The starting design is a 122-residue nanobody modelled against a nucleotidyltransferase family protein from Pseudomonadota.

Target sequence: MPSEGRLEQQLSGLVLASPWLMRALRAARALGLSDWCIGAGAVRGLVWDALHGFASEPSALSDLDLVYFDAENLSPDREAALQRRLASVHPDLPWEVTNQAAVHLWFADRFGYPVEPLPSLEAALATWPEYATAVGVALNADDSLRIIAPFGLDDLFAMTVRRNPARASLEIYRQRVAQKRYQARWPRVTVVLE

Starting nanobody: QVQLQESGGGLVQPGGSLRLSCSASGSIFPYYNMGWYRQALGKQRELVANIKPSGRTYYIDSVKGRFTISRDNAKNMVYLQMNSLKPEDTAVYFCNANDLPDKLVPGVLDYWGQGTQVTVSS

Numbering runs sequentially along each chain and follows no antibody scheme. The nanobody sits on the target mainly through CDR3. Its Asp99 forms a salt bridge with target Arg110, its Asp102 with target Arg44 and Lys180, and its Lys103 with target Asp65. Binder Leu104 rests on the target's aromatic Trp106, Phe107 and Phe111, while binder Leu100 and Leu109 lie along the target helix carrying Arg176. All structures here are computed, and every binding outcome is a prediction drawn from them, with nothing measured.

What is the binding consequence of the Lys103Thr variant? Enhanced binding is predicted, and it becomes the current lead. This CDR3 position gives up its salt bridge to target Asp65, but threonine still lies against Asp65 and Trp128 and adds a backbone hydrogen bond to the latter. Next door, binder Asp102 gains contact with target Ala40 and Gly41 and trades its backbone hydrogen bond to Arg176 for a salt bridge. The shorter side chain may let the loop settle more closely.

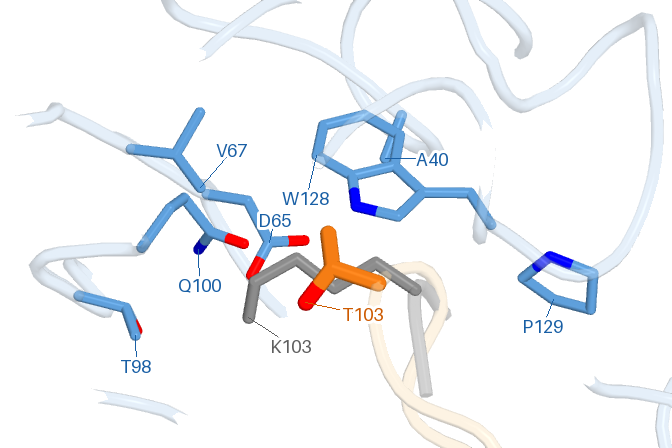
Lys103Thr is shown with the old side chain in gray, the new one in orange, and target residues including Asp65, Val67 and Trp128 in blue. These views use one predicted model apiece and draw its polar contacts as dashes; the text follows the consensus of the predictions, so the two can differ.

How does Arg56Ser/Leu109Phe change affinity for the target? It is predicted to lower it, so the current lead stays. Binder position 56, in CDR2, has no stable contact with either side chain. In CDR3, Phe109 meets target Ile172, Gln175 and Arg176 just as leucine did. The contacts do not explain the decline, and this variant cannot separate the two edits.

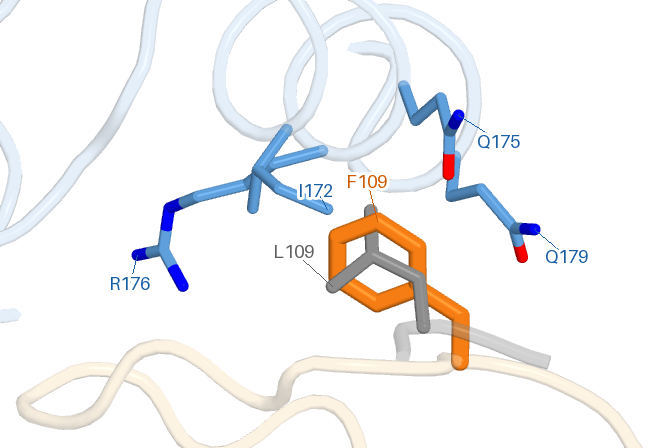
Leu109Phe is shown beside target Ile172, Gln175, Arg176 and Gln179.

Can you tell how binding shifts, if at all, with Leu109Asn? The prediction shifts sharply downward. Leucine lay against target Ile172, Gln175 and Arg176, whereas the asparagine variant cannot be placed reliably on the target. The side chains are similar in size, which suggests that leucine's nonpolar surface matters here.

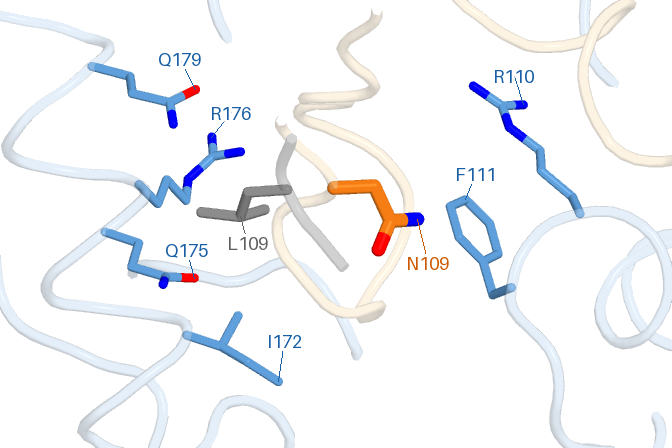
Leu109Asn is shown with target residues including Ile172, Gln175 and Arg176.

What does Tyr31Phe mean for binding? Essentially unaltered binding is predicted, and the current lead keeps its tyrosine. Either ring at this CDR1 position leans on target Arg110, so the hydroxyl appears to contribute little.

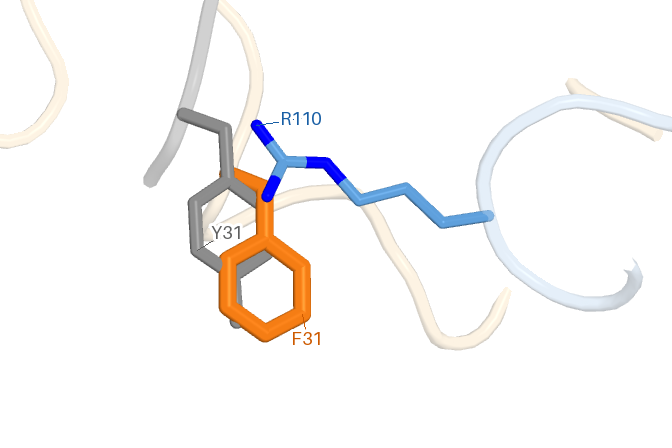
Tyr31Phe is shown next to target Arg110.

How does Pro101Trp affect affinity? It lowers the computed affinity. This CDR3 residue keeps its backbone hydrogen bond to target Arg176, and the indole reaches target Trp106 and Arg110, but binder Leu109 loses touch with target Ile172. The added bulk, or the loss of proline's rigidity, may disturb the loop more than the new contacts repay.

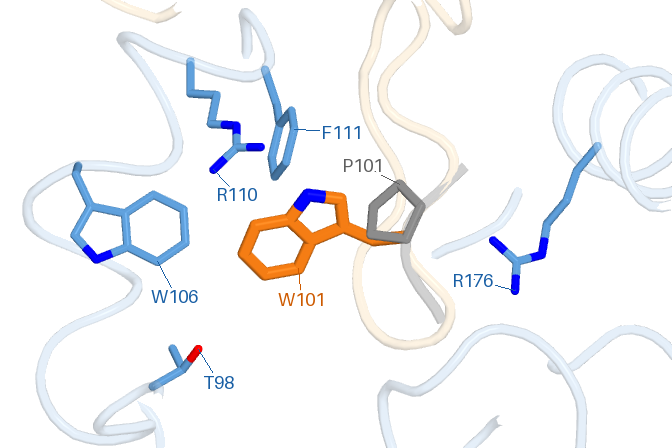
Pro101Trp is shown among target Trp106, Arg110, Phe111 and Arg176.

Which way does binding shift, if at all, with Ile28Phe/Leu100Asp? It shifts strongly upward in the prediction, and both edits join Lys103Thr in the current lead. In CDR1, Ile28 had no lasting contact, whereas Phe28 lies against target Asp109 and Arg110. In CDR3, Asp100 gives up leucine's contacts with target Gln179 and Lys180 but stays against Arg176, now with a salt bridge. Binder Gln1 also gains backbone hydrogen bonds to target Asp109 and Arg110 and touches Gly112. A ring offers arginine a broad face and a carboxylate complements its charge, so either edit could help, though their shares are unknown.

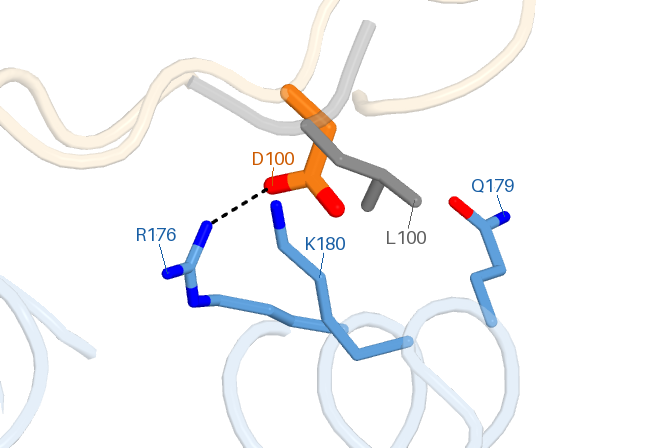
Leu100Asp is shown with target Arg176, Gln179 and Lys180.

What is the consequence of Leu104Phe/Leu109Phe for binding? Greatly reduced binding is predicted. Binder Phe104 keeps leucine's aromatic partners on the target and adds Arg110. Binder Phe109 leaves target Ile172 and Arg176 to lie against Gln175 and Gln179, and binder Asn98 loses its hydrogen bond to that Gln179. The larger rings may displace the loop, but neither can be blamed alone here.

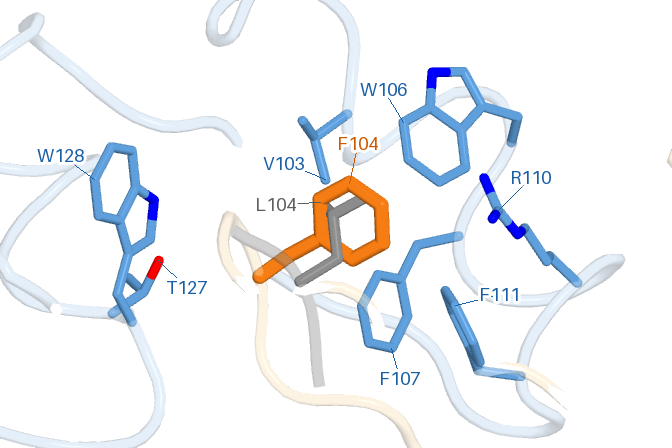
Leu104Phe is shown among target residues including Trp106, Phe107, Arg110 and Phe111.

How does Asp99Ser change affinity? It is expected to lower it steeply. The salt bridge from this CDR3 position to target Arg110 disappears, and serine only grazes target Phe111. Binder Gln1 and Phe28 also lose some of their contacts, suggesting that the charge pair steadies this whole side of the interface.

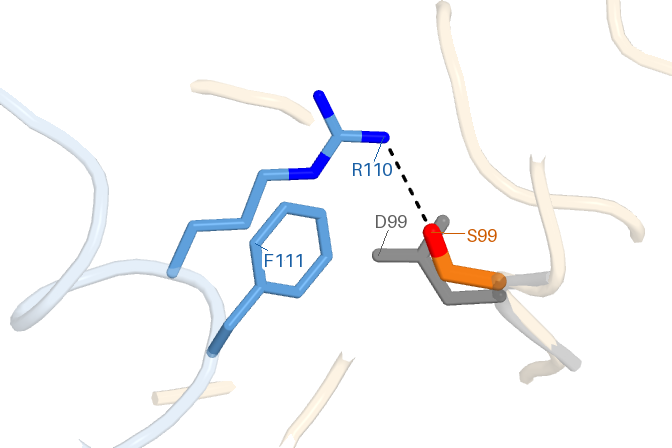
Asp99Ser is shown near target Arg110 and Phe111.

Can you say how binding shifts, if at all, with Asp100Ser/Asp102Leu? Predicted binding falls a long way, and no dependable bound arrangement emerges. In the current lead, Asp100 pairs with target Arg176, and Asp102 with target Arg44, Arg176 and Lys180. Removing both CDR3 carboxylates probably leaves this basic cluster without partners, although the cost of each edit is unresolved.

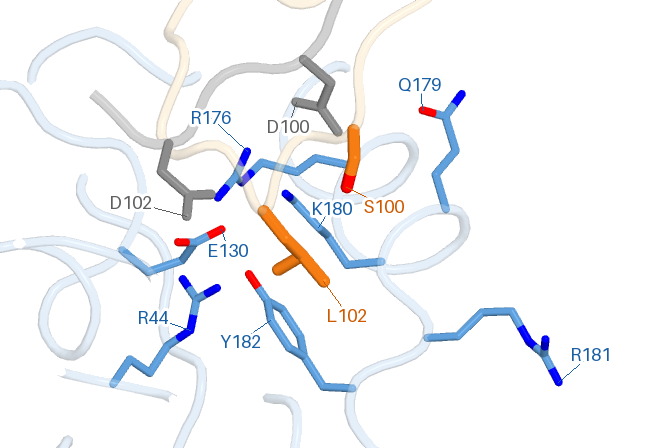
Asp100Ser/Asp102Leu is laid onto the earlier design's pose, with target residues including Arg44, Arg176 and Lys180.

What follows for binding from Leu109Tyr? Much weaker binding is predicted. The variant's position on the target is uncertain, so there are no new contacts to interpret. Tyrosine may be too large or too polar for the place leucine occupies against target Ile172, Gln175 and Arg176.

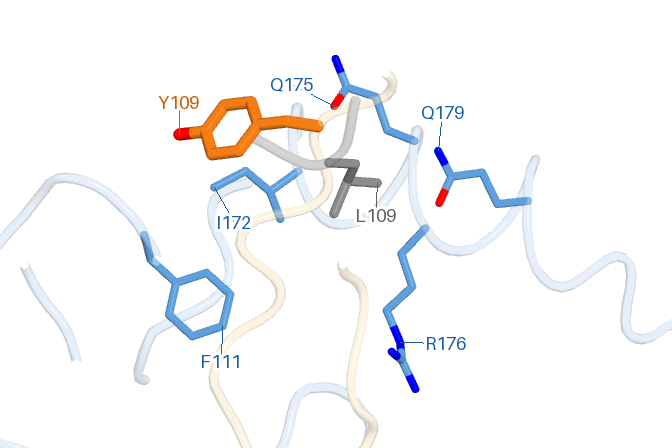
Leu109Tyr is shown with target Phe111, Ile172, Gln175, Arg176 and Gln179.

What does Asp99Gln/Gly107Ser do to affinity? It lowers the modelled affinity. In CDR3, Ser107 retains glycine's backbone hydrogen bond with target Phe111, adds another from its side chain and touches target Tyr113. Binder Gln99 rests on target Phe111 but lacks aspartate's salt bridge to Arg110. The missing charge is a plausible cause, as with Asp99Ser, though the edits are not separated.

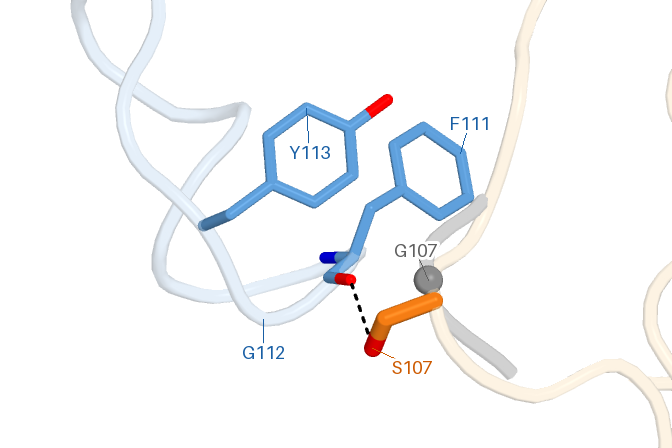
Gly107Ser is shown alongside target Phe111, Gly112 and Tyr113.

Does binding shift with Phe28Leu/Asp102Ser, and if so, how? It shifts far downward in the prediction, with no trustworthy placement of the nanobody. The edits remove the ring that lay against target Asp109 and Arg110 and the carboxylate that bridged target Arg44, Arg176 and Lys180. Either loss, or both, could be responsible.

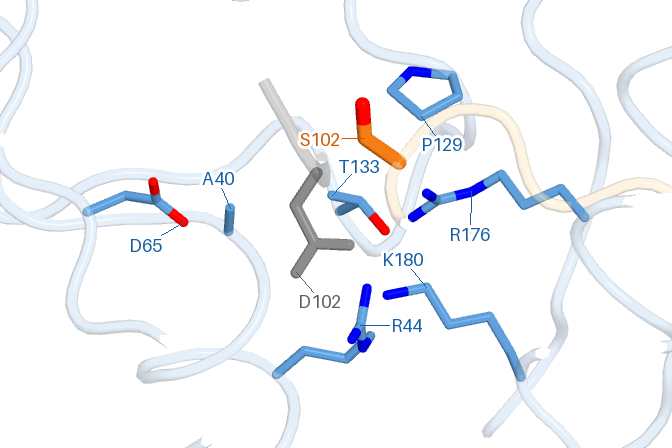
Asp102Ser is laid onto the earlier design's pose, with target residues including Arg44, Asp65, Arg176 and Lys180.

What is the binding consequence of Asn98Asp? Greatly reduced binding is expected. Asparagine at this CDR3 position hydrogen bonds to target Gln179, which aspartate hardly reaches. An amide can donate a hydrogen bond and a carboxylate cannot, and another negative charge beside binder Asp99 and Asp100 may also strain the loop.

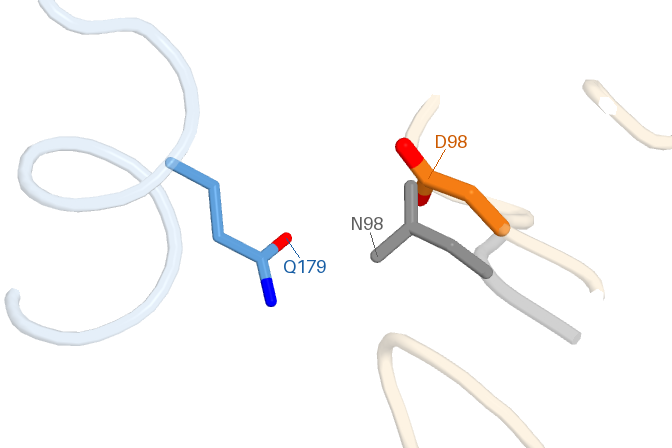
Asn98Asp is shown next to target Gln179.

How does Asn98Tyr/Leu109Arg change affinity? It is predicted to lower it greatly. Binder Tyr98 touches target Gln179 without the former hydrogen bond. Binder Arg109 leaves target Ile172, Gln175 and Arg176 for Phe111, perhaps repelled by Arg176. CDR2 picks up contacts with target Ser62 while binder Gln1 loses its hold, suggesting a wider rearrangement that cannot be assigned to one edit.

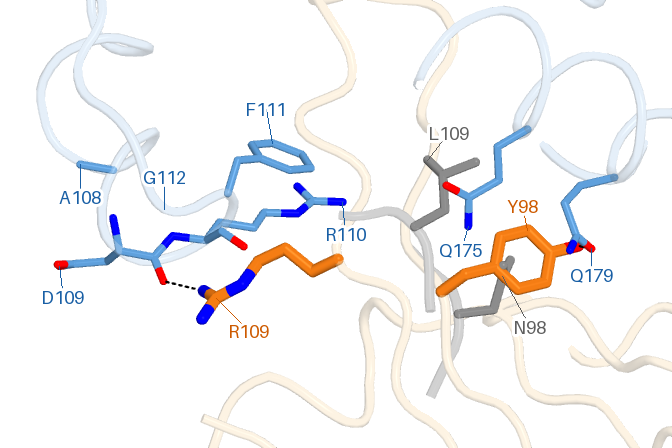
Asn98Tyr/Leu109Arg is shown with target residues including Phe111, Gln175 and Gln179.

Could you tell how binding moves, if at all, with Phe28Ser/Leu109Asp? Computed binding drops steeply, and the bound geometry becomes uncertain. Small polar side chains replace the ring against target Asp109 and Arg110 and the leucine against the Arg176 helix. Lost packing at either site is a likely cause, and having target Arg176 near the new carboxylate does not rescue the variant.

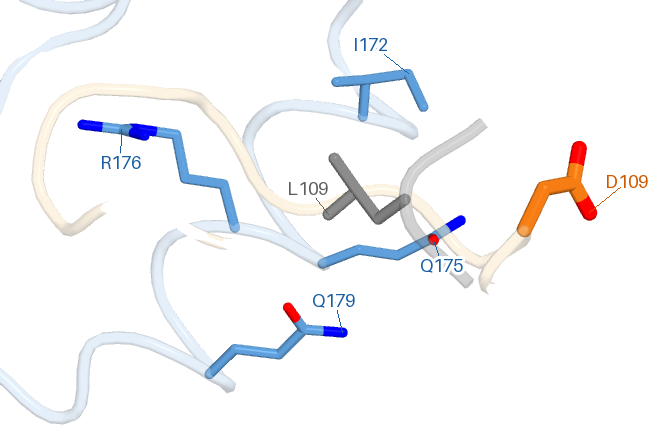
Leu109Asp is laid onto the earlier design's pose beside target Ile172, Gln175, Arg176 and Gln179.

What does Phe28Glu mean for binding? Much reduced binding is predicted. Glutamate still touches target Arg110 but forms no salt bridge and loses the contact with target Asp109. Binder Gln1 also loses its backbone hydrogen bonds to both. The patch seems to suit a ring better than an acid, possibly because target Asp109 repels the charge.

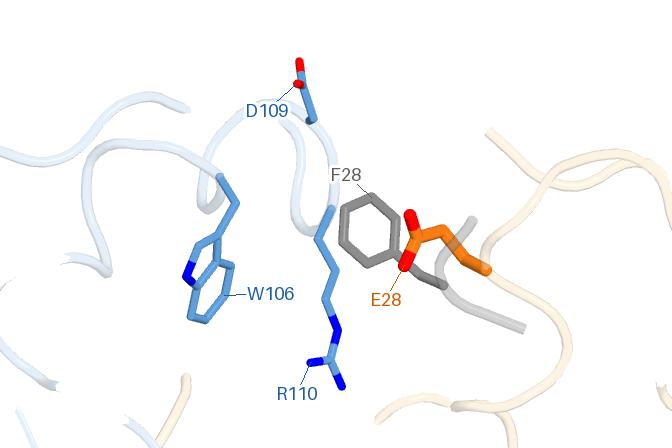
Phe28Glu is shown with target Trp106, Asp109 and Arg110.

How does Leu109Phe on its own change affinity? It lowers the predicted affinity sharply. Leucine's fit against target Ile172, Gln175 and Arg176 gives way to a complex with no reliable geometry. Hydrophobicity alone therefore seems insufficient here, and this edit may have contributed to the declines of both earlier variants that contained it.

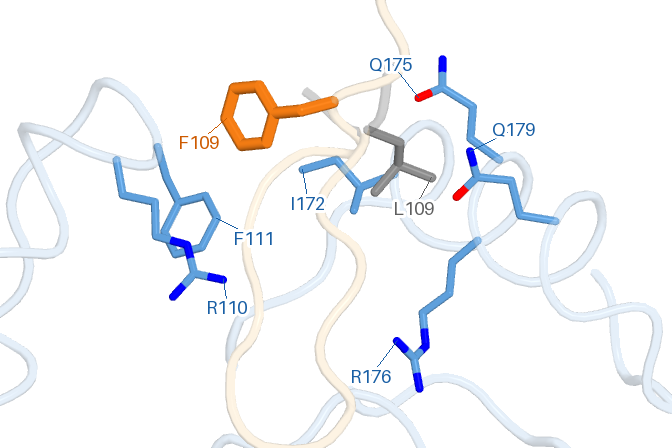
Leu109Phe is shown with target residues including Phe111, Ile172, Gln175 and Arg176.

The best design overall is Ile28Phe/Leu100Asp/Lys103Thr, which has a confidently modelled interface and is predicted to bind far better than the start.

Final nanobody: QVQLQESGGGLVQPGGSLRLSCSASGSFFPYYNMGWYRQALGKQRELVANIKPSGRTYYIDSVKGRFTISRDNAKNMVYLQMNSLKPEDTAVYFCNANDDPDTLVPGVLDYWGQGTQVTVSS

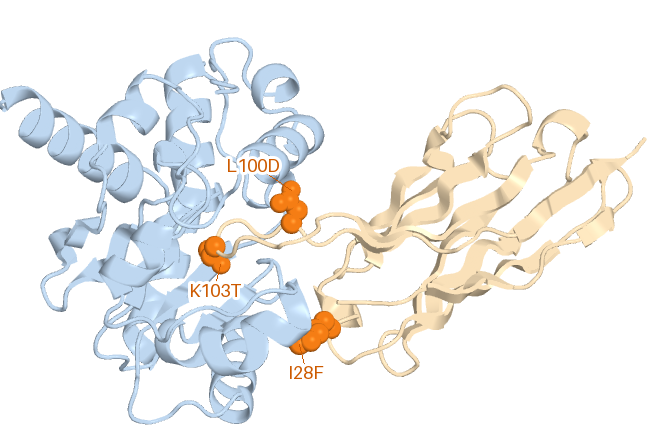
The whole final complex is shown with the target in pale blue, the binder in pale orange and the Ile28Phe/Leu100Asp/Lys103Thr side chains as orange spheres.

For this target, the predictions favor a CDR3 with precisely placed acids: Asp99 for target Arg110, Asp100 for target Arg176, and Asp102 among target Arg44, Arg176 and Lys180. The evidence is most direct for Asp99, since the other two positions change only in paired edits. They also favor a compact threonine at binder position 103 against target Trp128, an amide at 98 for target Gln179, and an aromatic ring at 28 against target Asp109 and Arg110. At binder position 31, tyrosine and phenylalanine serve about equally.

For packing, the predictions favor keeping binder Pro101 and Leu104 at the target's aromatic patch and, most clearly, a branched aliphatic leucine at binder position 109 against the Arg176 helix. They argue against aromatic, polar or charged replacements for that leucine, tryptophan at 101, acids at 28 or 98, and removal of the loop's salt bridges, even when new contacts appear elsewhere.